The starting design was a 76-residue helical minibinder set against the chemotaxis protein methyltransferase CheR.

Target sequence: MKTLPEAREARQAPEPQPASAASGVDIELRLLIDAIYLKYHYDFRGYAGASLKRRLGSAMTRFGCRTLSQLQDKVLHEPSTFPALLDYLTVQVSEMFRDPAYFKSLRDQVVPLLRTWPSLKVWVAGCSAGEEVYSLAILLREEGLLERTLIYATDINAHALQRAEAGVYELDRIAGFSDNHRRSGGHGSLSDFYTAAYGRAVFDKSLKKHIVFSDHSLATDSVFAEVQLVSCRNVLIYFNRELQDRALGLFREALCSQGFLGLGSKESLRFSSHADAFGELVRDDRIFQKRGEA

Starting binder sequence: SRAEEVRELVRRLSISRNLLKLFVREFLRRSGYHLSDEMFRLLAADEEVFSEIALSPRFRRFLRREHERIQEILNQ

A model of the two together, with the target as the first chain:
């Protein structure tokens, strides 16, 4: 179920909502998330319920469970279950140059402004298996900026980070990535940046040289660097409003004055307490610029 | 003291403590330690444990490699 963001008055007092037919599934979901927090100390209570239900539905099939209570039993008693479940809760299938207009807008509207800094730091928050990270690295290489750019690529999923660091993708995905790269305004061919071997595309080590991969939680961790660009795309849609606002607060804090924030096409600052800190640079492609102090 | 040595390390490399924590967390992940967010927070708050990890020879080799790579990029 998709839940529209609501006004913040629902958070003014810690009061349980009237139980007007909380489904067994809704109760089980709440109990499972609490059990995960109590036993494993991962906090999914800020994730959107509809998103969690979809992901856990897939997980139930994988683990042979008919109910979330059966899944909870496995989570609490089988040590291998939670690490595998974490993949279902956090891994997102993506593509390189996802929403190519966004990357074209980065080239056209953001890169000219980025050239004014002598060196660059970029934060890709929620990098998953690295498709977005390599897209940005390739874009920056093509624009002559990568040589003086450091990219922090962060996620809470250790398996995703391992795949992102490897930079290896199935070759049958590459045609789609190449089409997106062309539509993003890419120079030449995507094949300039990878080597094909054994049915896979291995992206160049020279790109990875500029990337620092790390475990980092938008729910619990702090800002760790000042950056000129934060890109956090197709991540906030999985958070409730409070966690979205926390994440946007981290991005606001990390960004230097006049720095840039890129969000996914279904994401916005509309209900955030941090909205005032940003102006719209490219409205249709969700690119914002942090206002200068003063 | 070990805490003073960590403060000197941070100062010498011109990094923040939060960036050092990020590197410690990544080092532990690469070493096979799958710490939850809360467990890492507790580890990082324990000054003795954090300092022992941050001053360990294996971590210092990792940090030196990362620092050199980063400086090559940012100080051109």
């Amino acid at each position: 179920m998709k839940t529209l963001p609501e006004a913040r008055e629902a958070r003014q007092a810690p009061e349980p909502q009237p139980a007007s037919a909380a489904s067994g599934v809704d109760i089980e979901l709440r109990l499972l998330i609490d059990a995960i927090y109590l036993k494993y100390h991962y906090d999914f209570r800020g994730y959107a319920g509809a998103s969690l239900k979809r992901r856990l539905g897939s997980a139930m099939t994988r683990f042979g469970c008919r109910t979330l209570s059966q899944l909870q039993d496995k989570v609490l008693h089988e040590p291998s279950t939670f690490p595998a479940l974490l993949d279902y809760l956090t891994v997102q299938v993506s593509e390189m140059f996802r929403d190519p207009a966004y990357f074209k807008s980065l080239r056209d509207q953001v890169v000219p402004l980025l050239r004014t800094w002598p060196s660059l730091k970029v934060w890709v928050a929620g990098c998953s298996a690295g498709e977005e990270v390599y897209s940005l690295a390739i874009l920056l290489r093509e624009e002559g900026l990568l040589e003086r750019t450091l990219i922090y690529a962060t996620d809470i999923n250790a398996h995703a980070l391992q795949r992102a660091e490897a930079g290896v993708y199935e070759l049958d995905r590459i045609a789609g990535f190449s089409d997106n790269h062309r539509r993003s305004g890419g120079h030449g061919s995507l094949s300039d940046f990878y080597t094909a071997a054994y049915g896979r595309a291995v992206f160049d080590k020279s790109l990875k040289k500029h990337i620092v991969f790390s475990d980092h939680s938008l729910a619990t961790d702090s800002v760790f660097a000042e950056v000129q660009l934060v890109s956090c795309r197709n991540v906030l849609i999985y958070f409730n409003r409070e966690l979205q606002d926390r994440a946007l607060g981290l991005f606001r804090e990390a960004l230097c004055s006049q720095g840039f924030l890129g969000l996914g096409s279904k994401e916005s600052l509309r209900f955030s307490s941090h909205a005032d800190a940003f102006g719209e640079l490219v409205r249709d492609d969700r690119i914002f610029q942090k206002r200068g102090e003063a | 003291s070990r805490a003073e040595e960590v403060r000197e390390l941070v100062r010498r490399l011109s990094i923040s403590r939060n960036l050092l924590k990020l590197f410690v967390r990544e080092f532990l992940r690469r070493s096979g330690y799958h710490l939850s967010d809360e467990m890492f927070r507790l580890l990082a708050a324990d000054e003795e444990v954090f300092s022992e990890i941050a001053l360990s020879p294996r971590f210092r080799r990792f940090l030196r490699r990362e620092h050199e790579r980063i400086q090559e990029i940012l100080n051109q």

Every structure here was computed, and every verdict on binding came from a prediction about the interface, with nothing measured.

The binder's second helix lay along the target strand running from Ile211 to Asp215, reaching Tyr152 and Phe224. Its fifth helix covered the target's Leu150 and the end of a helix near Lys209. In between, a binder loop and the start of the third helix met the target's His41 and Tyr42. This design was the first reference, the best design so far, on which each round of mutations was built.

Round 1 put histidine in place of Leu19, a second-helix residue that packed against the target's Tyr152. Compared with the reference, it produced much looser predicted binding. No reliable pose emerged, but a polar ring probably made a poor substitute for leucine against an aromatic surface.

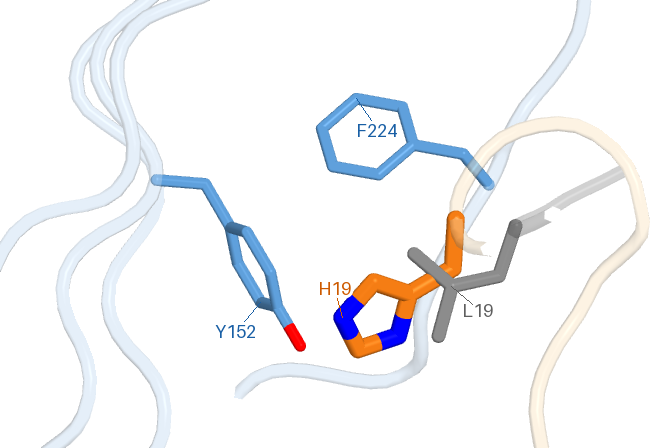
Histidine in place of Leu19 near Tyr152 and Phe224, with the old side chain gray, the new one orange and target residues blue. Here and below, any dashes link polar atoms that lie close in one sampled model; only those that persist from model to model count as bonds in the text.

Round 2 combined glutamate in place of Ser36, phenylalanine in place of Met39 and histidine in place of Arg41. On the target, the loop serine had hydrogen-bonded to the Tyr40 backbone and touched His41 and Tyr42, while the methionine rested on His41 and the arginine grazed Thr220. The set seemed to hurt predicted binding. The model could not place the variant with confidence, and no mutation could be singled out.

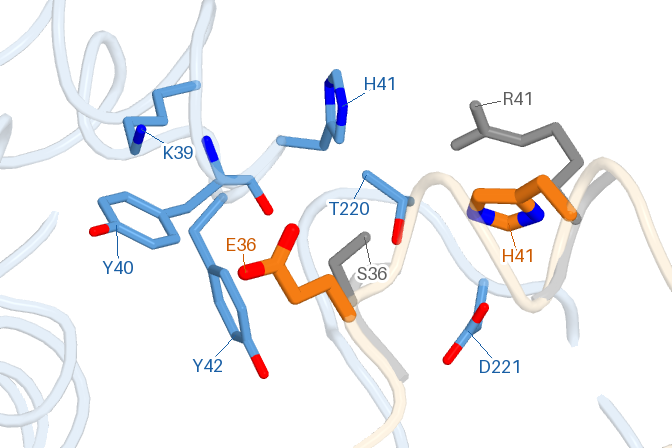
Glutamate in place of Ser36 and histidine in place of Arg41, overlaid on the earlier pose near the target's Tyr40, His41, Tyr42 and Thr220.

Round 3 tried aspartate in place of Asn18, alanine in place of Arg30 and lysine in place of Glu38. Asn18 had hydrogen-bonded to the target's Val223 backbone and touched its Phe224, Arg30 had formed a salt bridge with its Glu165, and Glu38 had leaned on its His41. Predicted affinity fell sharply relative to the reference. With the pose uncertain and three charges altered at once, the cause stayed open.

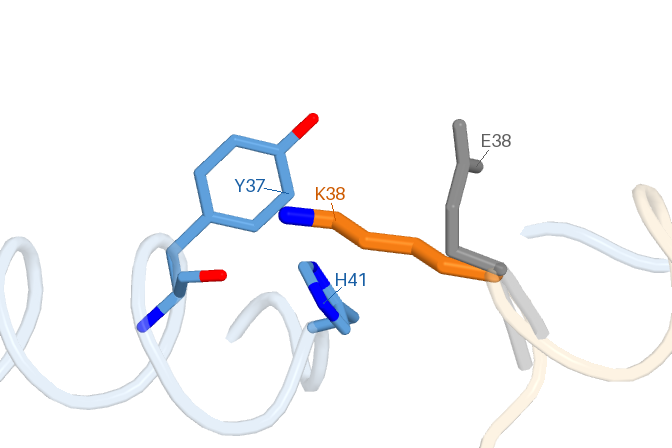
Lysine in place of Glu38, overlaid on the earlier pose beside the target's Tyr37 and His41.

Round 4 introduced glutamine in place of His34 and histidine in place of Arg69. His34, in the loop, only brushed the target's Ala158, whereas Arg69, on the fifth helix, hydrogen-bonded to the backbone of target Lys209 and Ile211. Versus the reference, the pair was predicted to bind far worse. There was no trustworthy pose, though losing the arginine's bonds was a plausible cause.

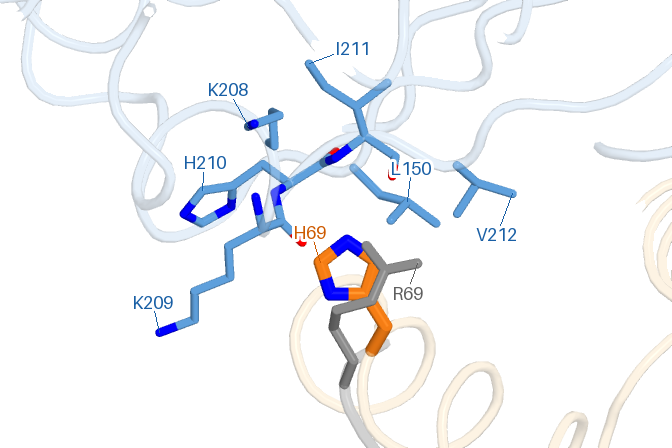
Histidine in place of Arg69, overlaid on the earlier pose near the target's Lys209, His210 and Ile211.

Round 5 used only lysine in place of Arg69, the residue bonded to those two backbone sites. The modelled interaction was severely undermined, and again no pose was convincing. Lysine kept the positive charge, so charge alone appeared insufficient. Arginine's flat guanidinium group can donate hydrogen bonds to several carbonyls at once, in a geometry that lysine's amine cannot easily copy.

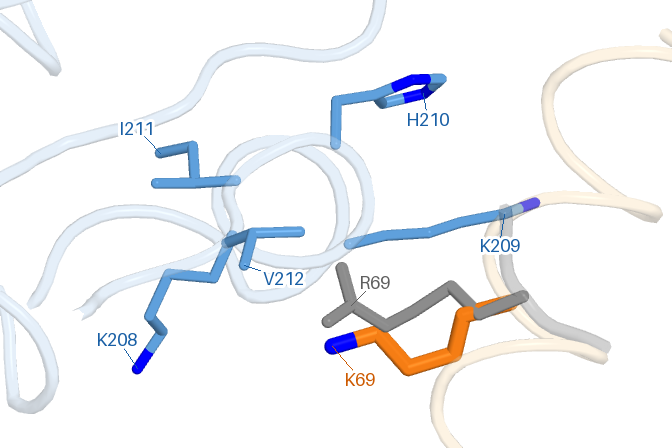
Lysine in place of Arg69, overlaid on the earlier pose along target residues Lys208 to Val212.

Round 6 placed glycine in place of Asn18 and lysine in place of Glu26, both on the second helix. Asn18 had touched the target's Val223 and Phe224, and Glu26 had lain on its Phe213 and Ser214, close to the like charge of its Glu165. Together they produced tighter predicted binding, and this design became the reference.

Lys26 kept the packing and added a hydrogen bond to the Phe213 backbone, while Gly18 made little contact. Elsewhere, binder Ser16 bonded to the target's Phe224 backbone, binder Arg29 paired with target Asp215, and binder Glu38 bonded to target Tyr37, although Ser36 lost its bond to Tyr40. Removing an acid from beside Glu165 probably helped, but neither mutation was tested alone.

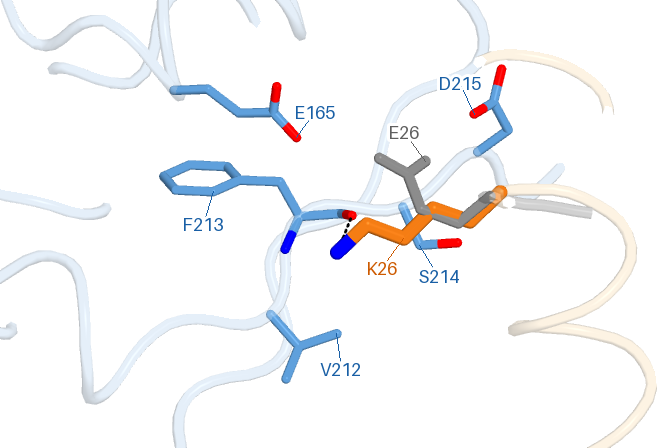
Lysine in place of Glu26, with the target's Glu165, Phe213, Ser214 and Asp215.

Round 7 brought phenylalanine in place of Leu22, alanine in place of Phe40 and threonine in place of Arg69. On the target, Leu22 had nestled among Tyr152, Ser214, His216 and Phe224, with a backbone hydrogen bond to Ser214. The binder's Phe40 had skimmed Asp221, and Arg69 still held its backbone bonds. The trio seemed to hurt predicted binding badly, and gave no dependable pose. Losing the arginine might have been enough, though the ring at 22 could also have been too bulky.

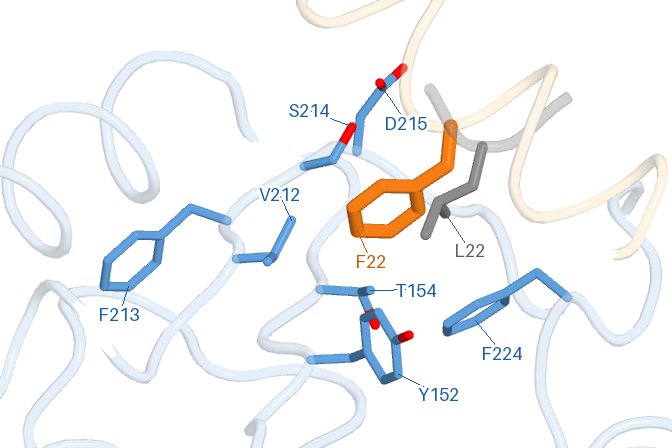
Phenylalanine in place of Leu22, overlaid on the earlier pose among the target's Tyr152, Ser214 and Phe224.

Round 8 paired alanine in place of Gly18, which lightly touched the target's Val223 and Phe224, with glutamine in place of the closely packed Leu22. Computed affinity dropped steeply from the reference. The binder took a different pose, in which Gln22 touched the target's Ala196 and bonded to its backbone, and Ala18 had no stable partner. A polar amide may have been unsuited to the leucine's largely aromatic site, though the alanine could have contributed.

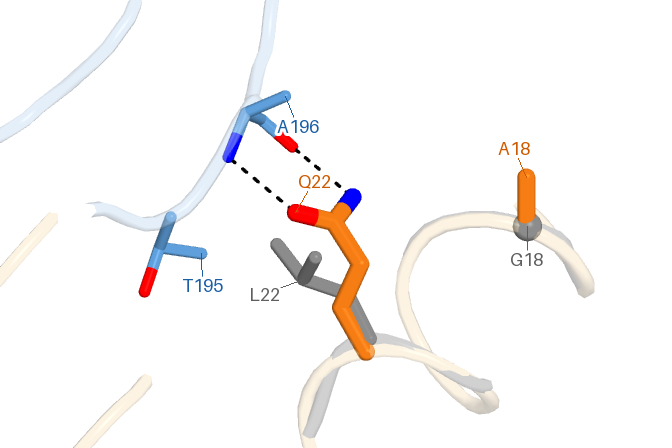
Glutamine in place of Leu22 and alanine in place of Gly18 near the target's Thr195 and Ala196, with the old binder overlaid on the new pose.

Round 9 tested lysine in place of Leu22, lysine in place of Arg29 and aspartate in place of Glu38. Leu22 had occupied the site by the target's Tyr152. Arg29 had packed on target Ala158 and Leu161 while forming salt bridges with Glu165 and Asp215, and Glu38 had bonded to target Tyr37. This variant was expected to bind far worse than the reference. Its placement was unresolved, but burying a charge at 22 would likely have been costly, and lysine at 29 might not have spanned both acids.

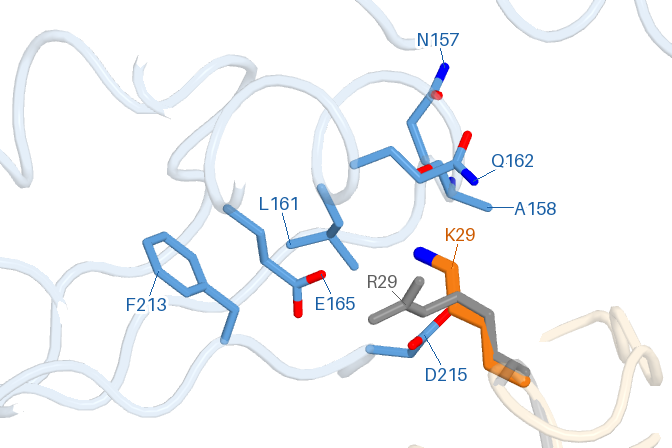
Lysine in place of Arg29, overlaid on the earlier pose near the target's Leu161, Glu165 and Asp215.

Round 10 set isoleucine in place of Leu22 and histidine in place of Phe23, neighbors that covered the target's Ser214 and Val212 respectively. The predicted interaction was greatly weakened, with no clear pose to inspect. Isoleucine branches closer to the backbone than leucine, and histidine is more polar than phenylalanine, so either could have spoiled the fit.

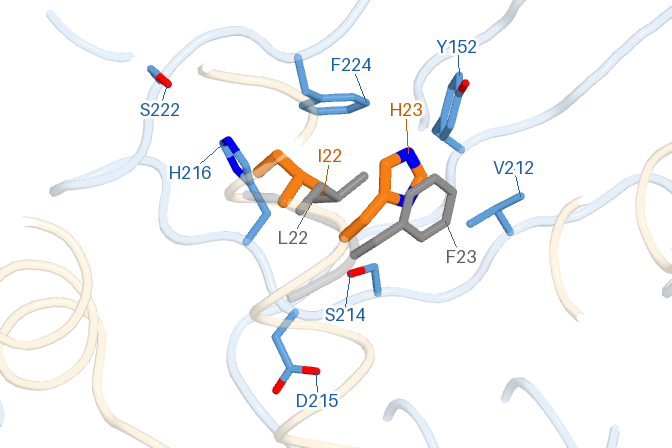
Isoleucine in place of Leu22 and histidine in place of Phe23, overlaid on the earlier pose by the target's Tyr152, Val212 and Ser214.

Round 11 combined aspartate in place of Ser36 with phenylalanine in place of Leu74. The serine had been bonded to the target's His41 backbone and touching Tyr42, while the fifth-helix leucine packed on target Lys121 and Leu150. The pair produced looser predicted binding than the reference. Asp36 kept only the His41 packing, and Phe74 traded Lys121 for Ser119. Binder Leu22 also lost target Tyr152, and binder Ile73 lost target Thr149, suggesting that one or both larger side chains had nudged the binder out of place.

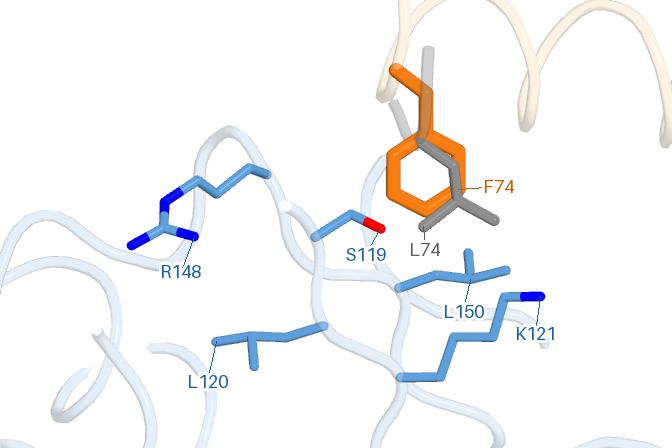
Phenylalanine in place of Leu74, with the target's Ser119, Lys121 and Leu150.

Round 12 put glycine in place of Ser36, the loop residue resting on the target's His41 and Tyr42. This seemed to help predicted binding greatly, and the variant became the reference. Gly36 itself made only glancing contact, but the binder's Asp37 and Glu38 both gained backbone-to-backbone hydrogen bonds with His41, while Glu38 gave up its bond to target Tyr37. Glycine's small size and flexibility probably let the main chain settle against the target. That reading also fitted the earlier losses in variants carrying glutamate or aspartate here.

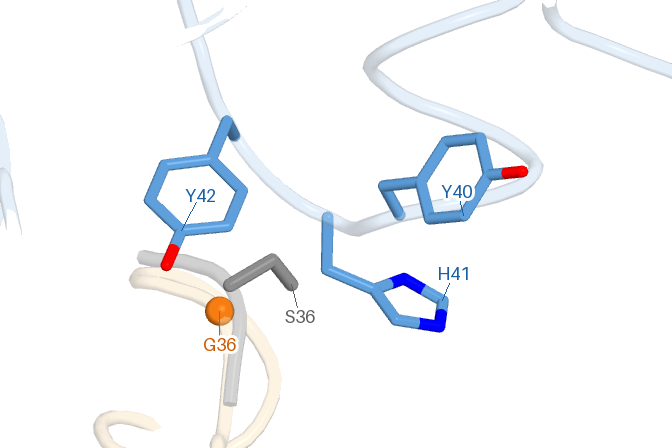
Glycine in place of Ser36, beside the target's Tyr40, His41 and Tyr42.

Round 13 returned to lysine in place of Arg69, which in the new reference still bonded to the backbone of target Lys209 and Ile211. Predicted affinity decreased. This time there was a pose to examine, and Lys69 scarcely reached either residue. The missing hydrogen bonds supported the idea that this site depended on arginine's reach and shape.

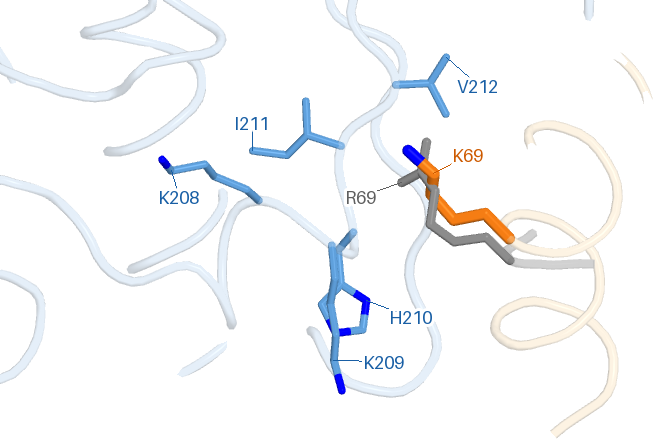
Lysine in place of Arg69, facing the target's Lys209, His210 and Ile211.

Round 14 tried tyrosine in place of Ile73, which sat on the fifth helix against the target's Arg148, Thr149, Leu150 and His210. Versus the reference, it was predicted to bind much worse. Tyr73 kept Leu150, touched Lys209 and hydrogen-bonded to His210, but left Arg148 and Thr149. Binder Asp37 also picked up contact with target Tyr42. The new contacts apparently did not repay the loss of a compact side chain's snug fit.

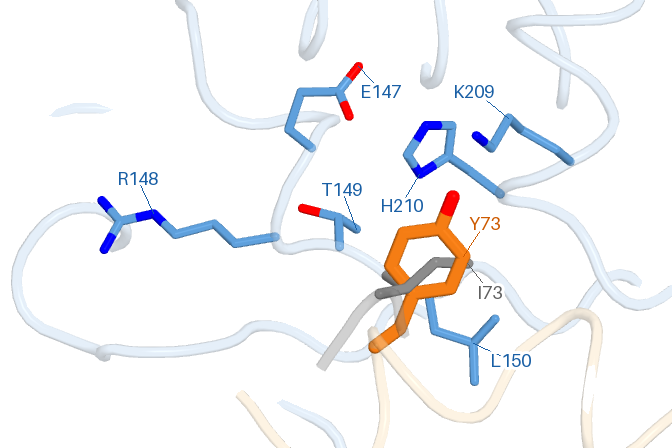
Tyrosine in place of Ile73, among the target's Arg148, Thr149, Leu150, Lys209 and His210.

Round 15 introduced valine in place of Leu19 and leucine in place of His34. Leu19 had packed on the target's Tyr152 and Phe224 and shared a backbone hydrogen bond with the latter, while His34 only grazed target Ala158. The modelled interaction was strongly undermined. Val19 hardly met either ring, and Leu34 merely brushed the target's Tyr42, Pro83 and Ala158. Valine was probably too short, although the mutation at 34 could not be excluded.

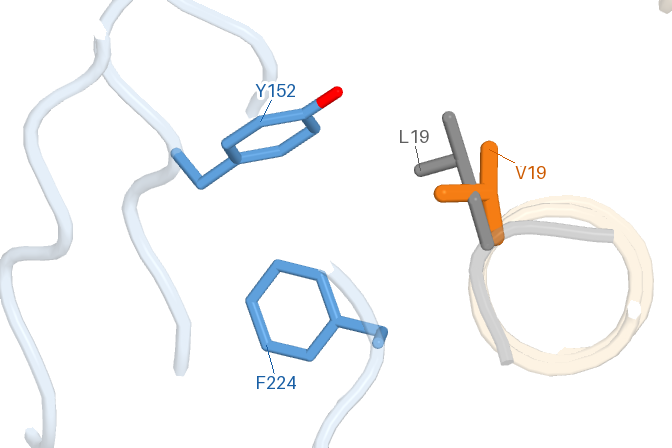
Valine in place of Leu19, opposite the target's Tyr152 and Phe224.

Round 16 used lysine in place of Arg30, proline in place of His34 and valine in place of Glu38. In the reference, Arg30 had no lasting target contact, His34 skimmed the target's Ala158, and Glu38 touched target Tyr37 and bonded through its backbone to His41. The combination produced tighter predicted binding and was carried forward.

Lys30 formed a salt bridge with the target's Glu165, Pro34 stayed peripheral, and Val38 had no steady partner. Binder Arg25 gained a salt bridge with target Asp215, and binder Arg29 bonded to the target's Phe213 backbone as Lys26 let go of it. Leu22 lost contact with Tyr152 and His216. Better charge pairing or a stiffer loop might have outweighed those losses, but the contacts did not settle which mutation mattered.

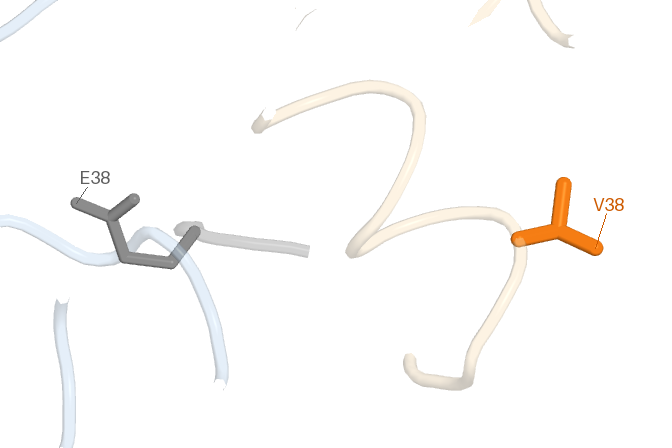
Valine in place of Glu38, with the old binder overlaid on the new pose and no target residue close enough to draw.

That design was the best overall, carrying Gly18, Lys26, Lys30, Pro34, Gly36 and Val38. Its interface was modelled with confidence, and it was predicted to bind far better than the start.

Final binder sequence: SRAEEVRELVRRLSISRGLLKLFVRKFLRKSGYPLGDVMFRLLAADEEVFSEIALSPRFRRFLRREHERIQEILNQ

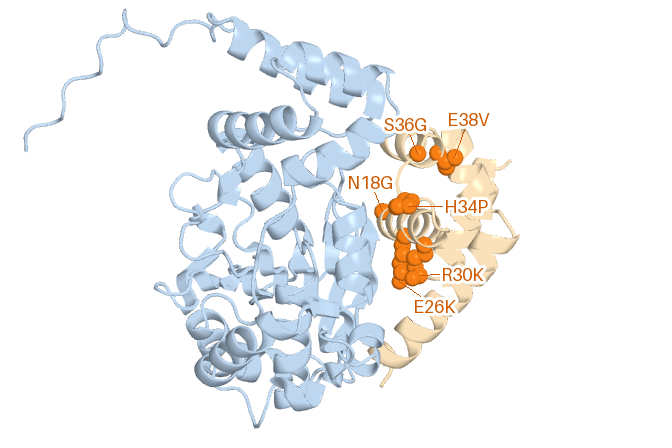
The whole final complex, with the target pale blue, the binder pale orange and side chains that differ from the start as orange spheres.

For this target, the predictions favored a hydrophobic face on the binder's second helix, with Leu19 against target Tyr152 and Phe224, Leu22 against Ser214 and Phe224, and Phe23 against Val212. Beside it they favored positive residues, with binder Arg25, Arg29 and Lys30 meeting the target's Asp215, Asp221 and Glu165, and lysine over glutamate at 26. On the fifth helix they favored arginine at 69 for the backbone around target Lys209, and aliphatic Ile70, Ile73 and Leu74 over target Leu150. In the loop they favored glycine at 36, with the binder's Leu35, Phe40, Leu43 and Ala44 finally covering the patch around the target's His41, Tyr42 and Phe82.

The clearest things to avoid, each predicted to weaken binding on its own, were histidine at 19, lysine at 69 and tyrosine at 73. Mixed variants also argued, less directly, against shortening Leu19, replacing Leu22, placing an acid at 36 or enlarging Leu74.